A methionine in a loop is the most distinctive residue of this site: in the starting complex, both chains of the antibody lie against it. The target is the molybdopterin synthase sulfur carrier subunit from a Gammaproteobacteria bacterium. The binder is an antibody Fv, with its heavy and light chains written HC and LC.

Target sequence: MIKVRYIGMLSTNLEQDEEEVEWNEALSDVAALIDTICEGRAEVWSQSLHQKNLLISVNNSMVKANQLLSDGDEVMLLPPMSGG

Starting design: VH: QVQLVQSGGEVKKPGASVKVSCKASGYIFEYDGISWVRQAPGQGLEWMGWIFPLYGDTNYEQKFQGRVTMTTDTSTGTAYMELRSLTSDDTAVYYCARGVLPPPGEEPEDGLDVWGQGTTVTVSS VL: DIQLTQSPDSLAVSLGERATINCKSSQSLLSSYNGKNYLAWYQQKPGQPPKLLIYWASTRASGVPDRFSGSGSGTDFTLTISSLQAEDVAVYYCQQDLIFPLTFGGGTKVDIK

Here is the predicted structure of the unmutated complex.
């Protein structure tokens, strides 16, 4: 399982603090994870998670979207400063 | 115009620490990451780590893990890099550079687009 | 970690002639998310900081002359200076920013023949 946490305004806008996503080899990186999370959900999910300058942490280290994932990783998604 | 202005050069003894400052101007400091890159005399570029000022979160290159601390002061728009337990192998020019956001979405630009002038740190007995 | 190998280490080119610099990555720099290659090129003149020339393998940064072009995809990339000028004498570095740690190539010194 990959544990995903939504920080600050993301939690508010998505009306959800966290979830677990079943790990498989198709979840090869954070970008793939985000696409999986958004699949089949309301538009606010894609709007929130594909916004400019969304920040990503894996196991308490800031990473780029193509960071590889392993089973058991904890991913935090953090909003940028609003509107920039 | 966007600028990064670094503190002046320093001479240190082995075992000491150095703290280099990088004052940013001309953009919103919190919104863009700062990398620290060093260059030993006659050598190539070596990335040391990255900090995102809004959250203060970092990514350090493993070689420097435990010896480096990167911080920011958002009230002055200043980034800092402290390197501890210096040896002669740490003699280099140290640069701060802006850029490299971790974007899952579409970004209009990329790369380390603004660099400080460099700070020479000399470690000698 | 992603290793970048530049070739040649140095090169001498007559004014007005073409200079070609290669960069090879130990793994693909093509992002699965947006289809961009996360490869940048920098120019560094003596006593100066590096200057960004190219990002995403082929996009010129603002203010960079048209004689600089980048090409390639995946693991093999090229910087071309179509007509070398005197002010182009420098060391050129490739750099990947697909994943941390960011890594640089070893550099290519370009001189006038």
């Amino acid at each position: 399982m990959i544990k995903v946490r939504y920080i600050g305004m993301l939690s508010t806008n998505l009306e959800q603090d966290e979830e677990e996503v079943e790990w498989n080899e198709a979840l090869s990186d954070v970008a793939a994870l985000i696409d999986t999370i958004c699949e089949g959900r309301a538009e606010v999910w894609s709007q929130s998670l594909h916004q400019k300058n969304l920040l990503i942490s894996v196991n308490n280290s800031m990473v780029k979207a193509n960071q590889l994932l392993s089973d058991g990783d904890e991913v935090m998604l953090l909003p940028p400063m609003s509107g920039g | 115009q966007v600028q990064l202005v670094q503190s002046g050069g320093e001479v240190k003894k082995p075992g000491a620490s150095v703290k280099v400052s990088c004052k940013a101007s001309g953009y919103i400091f919190e919104y863009d990451g700062i990398s620290w890159v060093r260059q030993a005399p006659g050598q190539g570029l070596e990335w040391m780590g990255w900090i995102f000022p809004l959250y203060g979160d970092t990514n350090y290159e493993q070689k420097f893990q435990g010896r480096v601390t990167m911080t920011t002061d958002t009230s002055t728009g200043t980034a800092y890099m402290e390197l501890r337990s210096l040896t002669s192998d740490d003699t280099a020019v140290y640069y701060c550079a802006r850029g490299v956001l971790p974007p899952p979405g579409e970004e209009p630009e990329d790369g380390l687009d603004v660099w400080g002038q460099g700070t020479t740190v000399t470690v000698s007995s | 970690d992603i290793q970048l190998t530049q070739s040649p280490d140095s090169l001498a080119v007559s004014l007005g002639e073409r200079a070609t610099i290669n960069c090879k990555s130990s793994q693909s720099l093509l992002s699965s998310y947006n289809g961009k290659n996360y490869l940048a090129w920098y120019q560094q003149k003596p006593g100066q900081p590096p200057k960004l020339l190219i990002y995403w393998a082929s996009t010129r940064a603002s203010g960079v002359p048209d004689r600089f072009s980048g090409s390639g995809s995946g693991t093999d990339f090229t910087l071309t200076i179509s007509s070398l000028q005197a002010e182009d004498v420098a060391v050129y570095y490739c750099q990947q920013d697909l994943i941390f740690p960011l890594t640089f190539g070893g550099g290519t010194k370009v001189d006038i023949k």

That methionine is M62. Residues marked HC or LC belong to the binder and unmarked ones to the target; numbering runs sequentially along each chain and follows no antibody scheme. In the starting complex, HC W50 and HC D57 rest against M62, and HC N59 hydrogen-bonds to its backbone. HC Y55 lies against L55 and L78 and hydrogen-bonds to the backbone of P79. From the other chain, LC F100 covers M62, V63 and K64, while LC S31 and LC S32 hydrogen-bond to N66.

No lab measurement stands behind what follows: the structures are modelled, and each effect is called from a structure prediction model's own scoring of the interface. Each mutation is tried on the working design, meaning the best one so far.

## Trial 1: HC D32->Q

The HC D32->Q variant is dropped; it is predicted to bind the target worse. HC D32 sits in CDR-H1 and has no lasting contact with the target in the starting design. With glutamine there, the model cannot place the complex reliably, so the contacts offer no explanation. The starting design remains the working design.

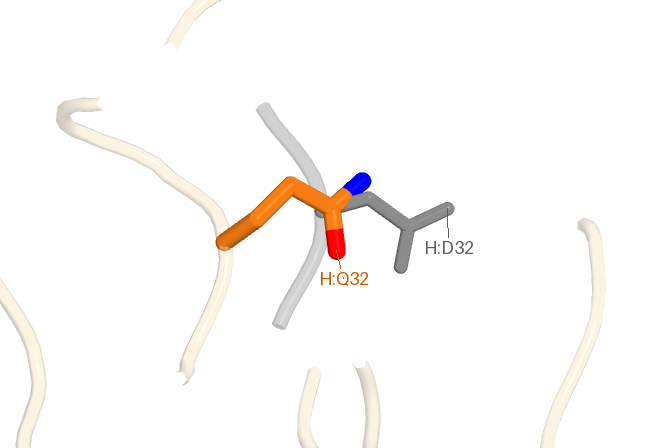
HC D32->Q in close-up, with the old side chain in gray and the new one in orange; target residues would be blue, but none is close enough to be drawn. Throughout, dashed lines are the polar contacts of just the one model drawn; the discussion ignores those that don't recur across predictions.

## Trial 2: LC Y38->E

For the LC Y38->E variant, the predicted strength of binding grows by a large margin. The tyrosine, in CDR-L1, makes only marginal contact with K64, and the glutamate makes no lasting contact at all. The changes appear nearby: LC D97 now forms a salt bridge with K64, and LC Y33 reaches I34 and hydrogen-bonds to the backbone of L49. A plausible reason is charge, since an added acid should suit the surroundings of a lysine. The mutation is carried forward.

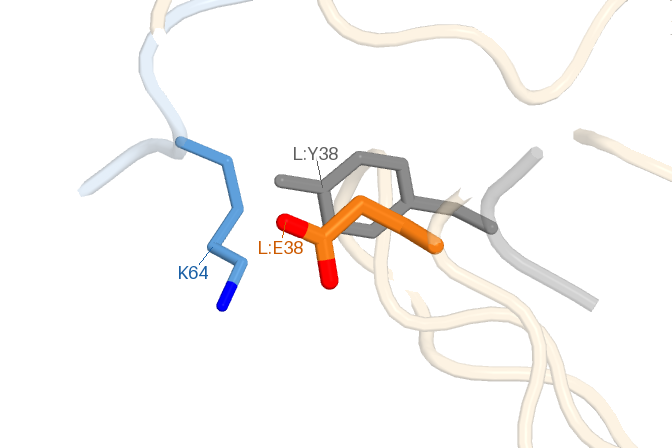
LC Y38->E in close-up, with K64 of the target.

## Trial 3: HC D32->H

Against the target, HC D32->H is predicted to make for an essentially unchanged binder. The aspartate of the working design only grazes N53, and the histidine holds no lasting contact. With so little contact to lose, a small effect is unsurprising, though this does not explain why glutamine fared worse at the same position in the earlier background. The working design keeps D32.

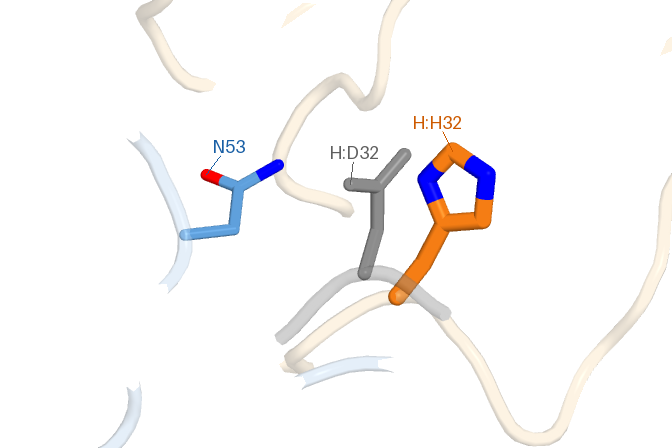
HC D32->H in close-up, with N53 of the target.

## Trial 4: HC N59->S

HC N59->S, compared with the working design, is predicted to preserve affinity for the target, near enough. The asparagine, in CDR-H2, hydrogen-bonds through its side chain to the backbone of M62. The serine gives up that bond but still rests against M62. Serine is also small and polar, which may be why the exchange costs so little. The working design keeps N59.

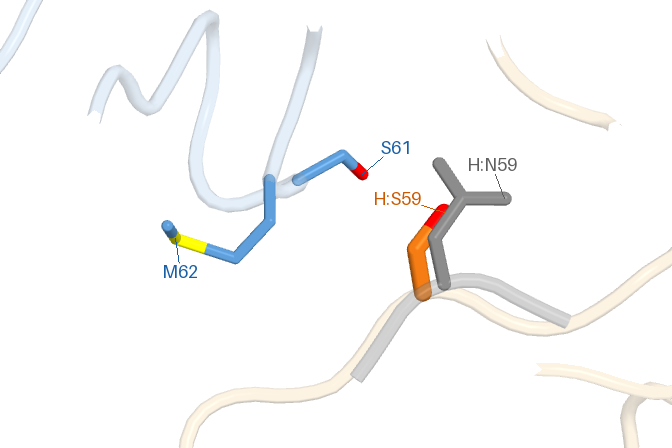
HC N59->S in close-up, with S61 and M62 of the target.

## Trial 5: LC Y33->T

Predicted binding by the LC Y33->T variant trails that of the working design. The tyrosine, in CDR-L1, touches A31, I34, H50 and A65, and its side chain hydrogen-bonds to the backbone of L49. The threonine retains only the contact with A31. The likely reason is size: threonine is too small to replace the broad contact of an aromatic ring. The working design keeps Y33.

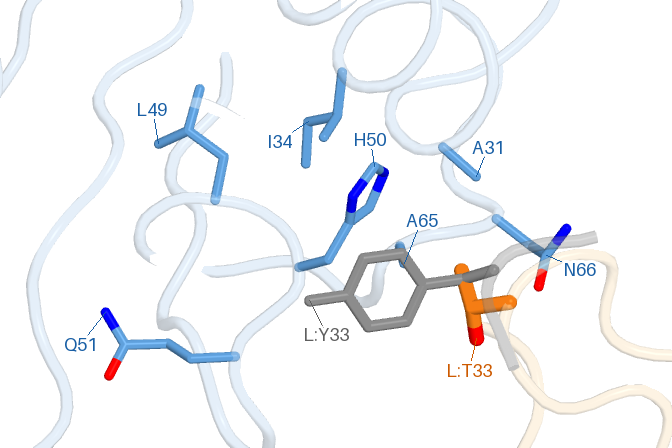
LC Y33->T in close-up, with A31, I34, L49, H50, Q51, A65 and N66 of the target.

## Trial 6: HC Y55->M

When HC Y55->M is modelled, the complex with the target is predicted to be destabilized. The tyrosine, in CDR-H2, lies against L55 and L78 and hydrogen-bonds to the backbone of P79. Methionine keeps the contact with L78 alone, and the binder settles in a somewhat different pose. Methionine is greasy enough for the leucines but has no hydroxyl, so the lost hydrogen bond may account for part of the cost. The working design keeps Y55.

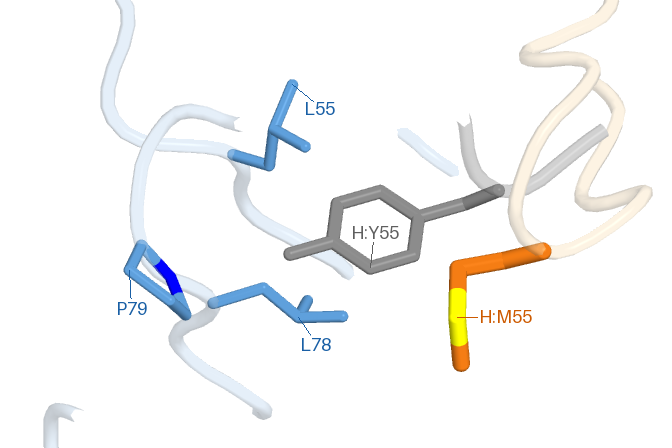
HC Y55->M in close-up, with L55, L78 and P79 of the target.

## Trial 7: LC I99->L

The LC I99->L variant is a keeper; it is predicted to bind the target better. Position 99 lies in CDR-L3, and isoleucine and leucine alike rest against N66. The two side chains are equally greasy and of the same size, differing only in where they branch, and the modelled contacts do not explain the gain. Leucine joins LC E38 in the working design.

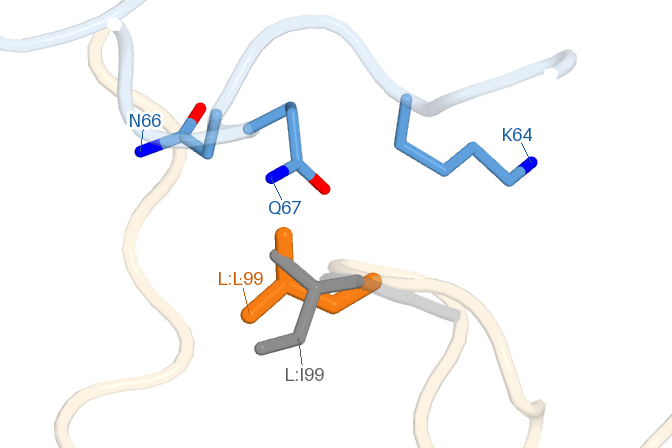
LC I99->L in close-up, with K64, N66 and Q67 of the target.

## Trial 8: LC S31->R

For the LC S31->R variant, the predicted strength of binding shrinks sharply. The serine, in CDR-L1, hydrogen-bonds to N66. With arginine in its place, the model finds no placement it can trust, so the new side chain's contacts cannot be read. Arginine is far larger than serine and carries a positive charge, and either property could be the problem. The working design keeps S31.

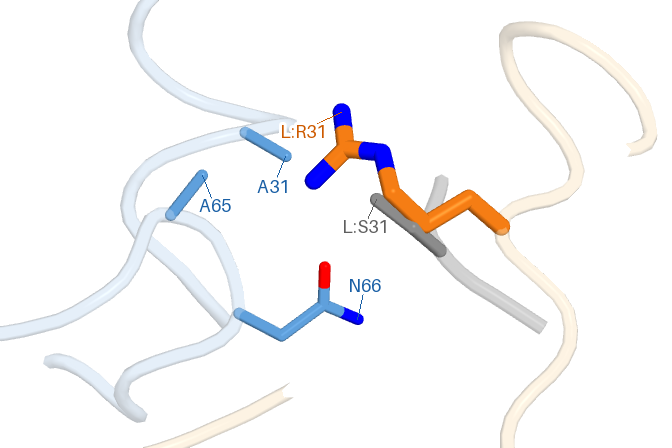
LC S31->R in close-up, the variant laid onto the earlier design's pose, with A31, A65 and N66 of the target.

## Trial 9: HC D57->I

Against the target, HC D57->I is expected to make for a binder much like the one before it. The aspartate, in CDR-H2, sits against M62; the isoleucine does too, and adds L78. HC L54 also gains S82, while the backbone hydrogen bond from HC V100 to K52 disappears. A greasy side chain should suit M62 and L78, but any benefit seems to be offset. The working design keeps D57.

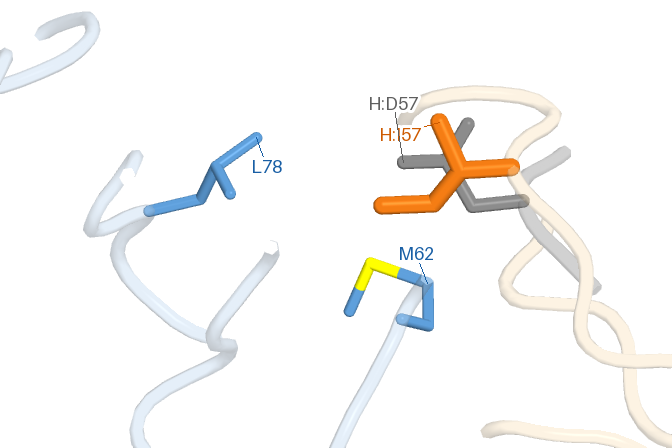
HC D57->I in close-up, with M62 and L78 of the target.

## Trial 10: HC Y31->F

HC Y31->F, compared with the working design, is predicted to leave affinity for the target about where it was. The tyrosine, in CDR-H1, rests against M81, and the phenylalanine touches both M81 and S82. Elsewhere, HC F52 loses P80 and HC V100 loses its backbone hydrogen bond to K52. The tyrosine's hydroxyl makes no modelled bond to the target, which may be why removing it matters little. The working design keeps Y31.

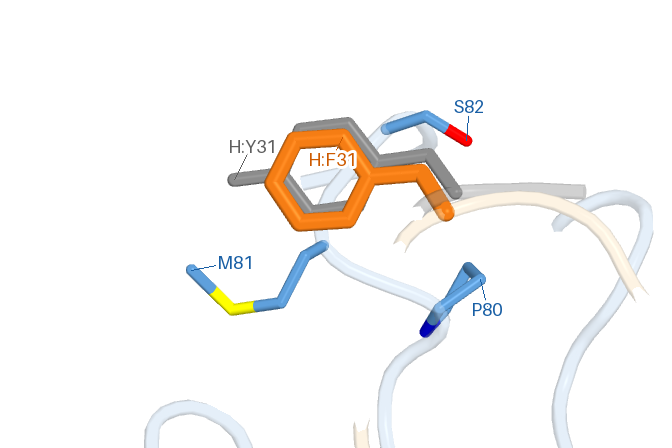
HC Y31->F in close-up, with P80, M81 and S82 of the target.

## Trial 11: HC L54->R

Predicted binding by the HC L54->R variant resembles that of the working design. The leucine, in CDR-H2, lies against M81. The arginine turns to S82 instead, touching it and forming a hydrogen bond, while HC V100 again loses its backbone bond to K52. A polar contact appears to stand in for a greasy one at roughly equal value. The working design keeps L54.

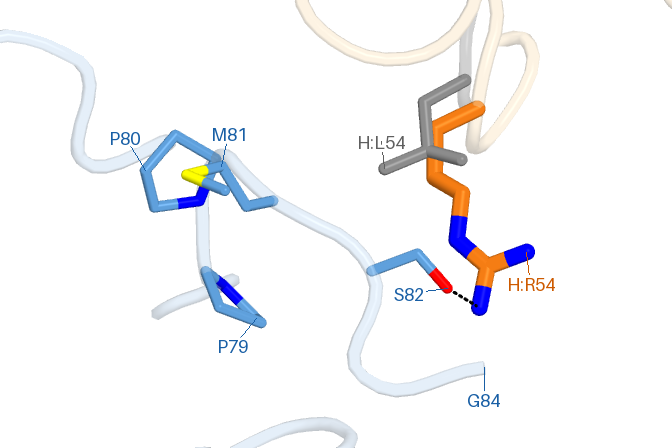
HC L54->R in close-up, with P79, P80, M81, S82 and G84 of the target.

## Trial 12: LC L98->E

When LC L98->E is modelled, the complex with the target is predicted to be strongly destabilized. In CDR-L3, leucine and glutamate both rest against N66, so the local contact survives. The losses lie on the other chain: HC W50 leaves L55, HC F52 leaves P80, and the backbone hydrogen bond from HC E109 to K52 is gone. Swapping a greasy side chain for a charged one is the probable cause, though the contacts do not show how the effect spreads. The working design keeps L98.

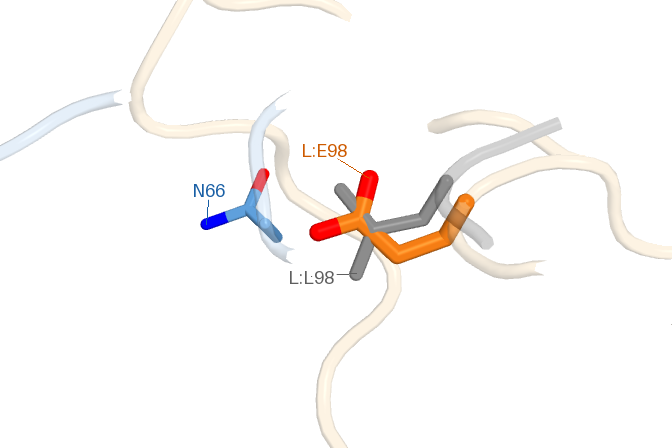
LC L98->E in close-up, with N66 of the target.

## Trial 13: HC Y55->F

The HC Y55->F variant is dropped; it is predicted to bind the target far worse. In the working design the tyrosine touches L55, L78 and P79 and hydrogen-bonds to the backbone of P79. Phenylalanine keeps only L78. HC W50 also loses L55, HC F52 loses P80, and HC V100 loses its backbone bond to K52. Phenylalanine is tyrosine without the hydroxyl, so the missing hydrogen bond is the likeliest root of the loss, in line with the methionine result. The working design keeps Y55.

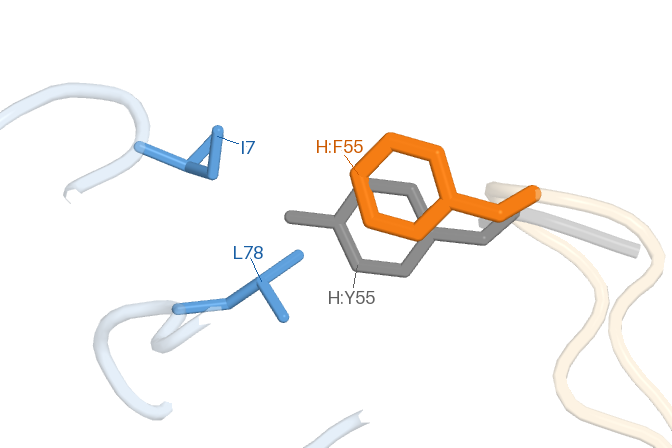
HC Y55->F in close-up, the old binder laid onto the new pose, with I7 and L78 of the target.

## Trial 14: HC D57->R

For the HC D57->R variant, the predicted strength of binding grows. Aspartate and arginine both lie against M62, and the only other change is a loss, the backbone hydrogen bond from HC V100 to K52. The contacts therefore do not explain the gain. Isoleucine also removed the negative charge here without benefit, so arginine's length or positive charge may matter, but that is a guess. The mutation is carried forward, alongside LC E38 and LC L99.

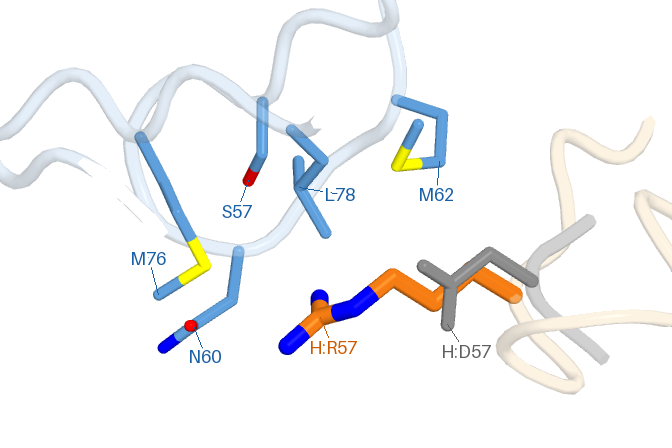
HC D57->R in close-up, with S57, N60, M62, M76 and L78 of the target.

## Trial 15: LC F100->L

Against the target, LC F100->L is predicted to make for a much worse binder. The phenylalanine, in CDR-L3, covers M62, V63 and K64, whereas the leucine reaches K64 alone. HC F52 also loses P80. Leucine is greasy too, so the shortfall probably comes from the missing size and flat face of the aromatic ring. The working design keeps F100.

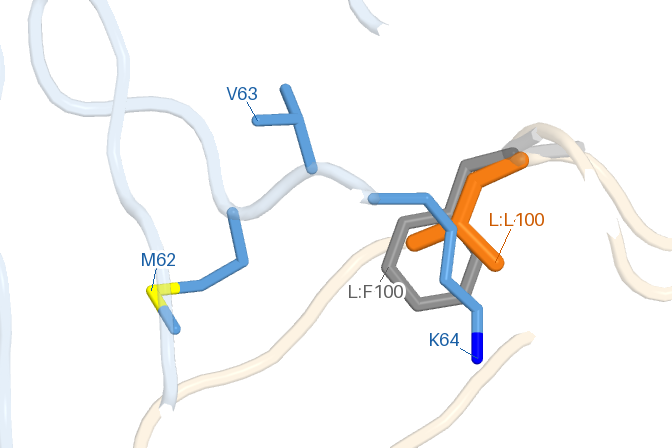
LC F100->L in close-up, with M62, V63 and K64 of the target.

## Final design

The best design overall is the one reached in trial 14, carrying LC Y38->E, LC I99->L and HC D57->R. It is predicted to bind far better than the starting design.

Final design: VH: QVQLVQSGGEVKKPGASVKVSCKASGYIFEYDGISWVRQAPGQGLEWMGWIFPLYGRTNYEQKFQGRVTMTTDTSTGTAYMELRSLTSDDTAVYYCARGVLPPPGEEPEDGLDVWGQGTTVTVSS VL: DIQLTQSPDSLAVSLGERATINCKSSQSLLSSYNGKNELAWYQQKPGQPPKLLIYWASTRASGVPDRFSGSGSGTDFTLTISSLQAEDVAVYYCQQDLLFPLTFGGGTKVDIK

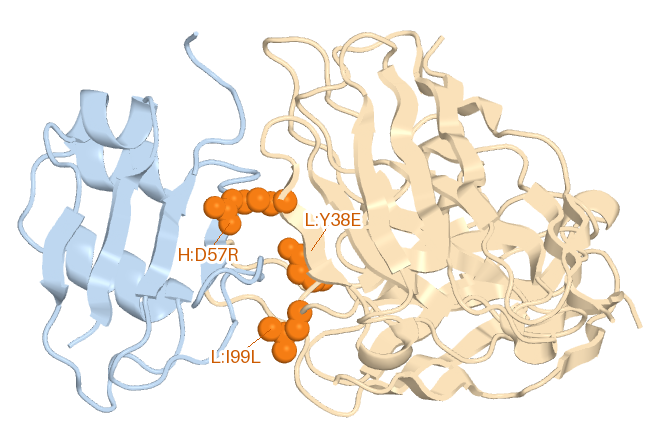
The whole final complex, with the target in pale blue, the binder in pale orange, and the side chains that differ from the start as orange spheres.

## What this target wants from a binder

The predictions favor aromatic side chains at three positions. HC 55 should be tyrosine, which pairs a ring for L55 and L78 with a hydrogen bond to the backbone of P79; neither phenylalanine nor methionine replaces it. LC 33 should also stay tyrosine, given how much threonine gives up, and LC 100 should stay phenylalanine, to cover M62, V63 and K64.

Near N66, the predictions favor a small polar residue at LC 31 and a greasy one at LC 98. Arginine at the first and glutamate at the second are the substitutions to avoid. Leucine is preferred to isoleucine at LC 99, for no visible reason.

Charge deserves attention around K64, where an acid at LC 38 accompanies the salt bridge from LC D97. An acid is not welcome everywhere, as LC 98 shows. At HC 57, arginine is favored over aspartate, while isoleucine merely matches it.

Other positions look tolerant: HC 31 accepts tyrosine or phenylalanine, HC 54 leucine or arginine, and HC 59 asparagine or serine. HC 32 accepts aspartate or histidine, but glutamine is best avoided. HC W50, HC F52 and HC P108 also touch the target in the final model, but no substitution was tried there, so their importance remains open.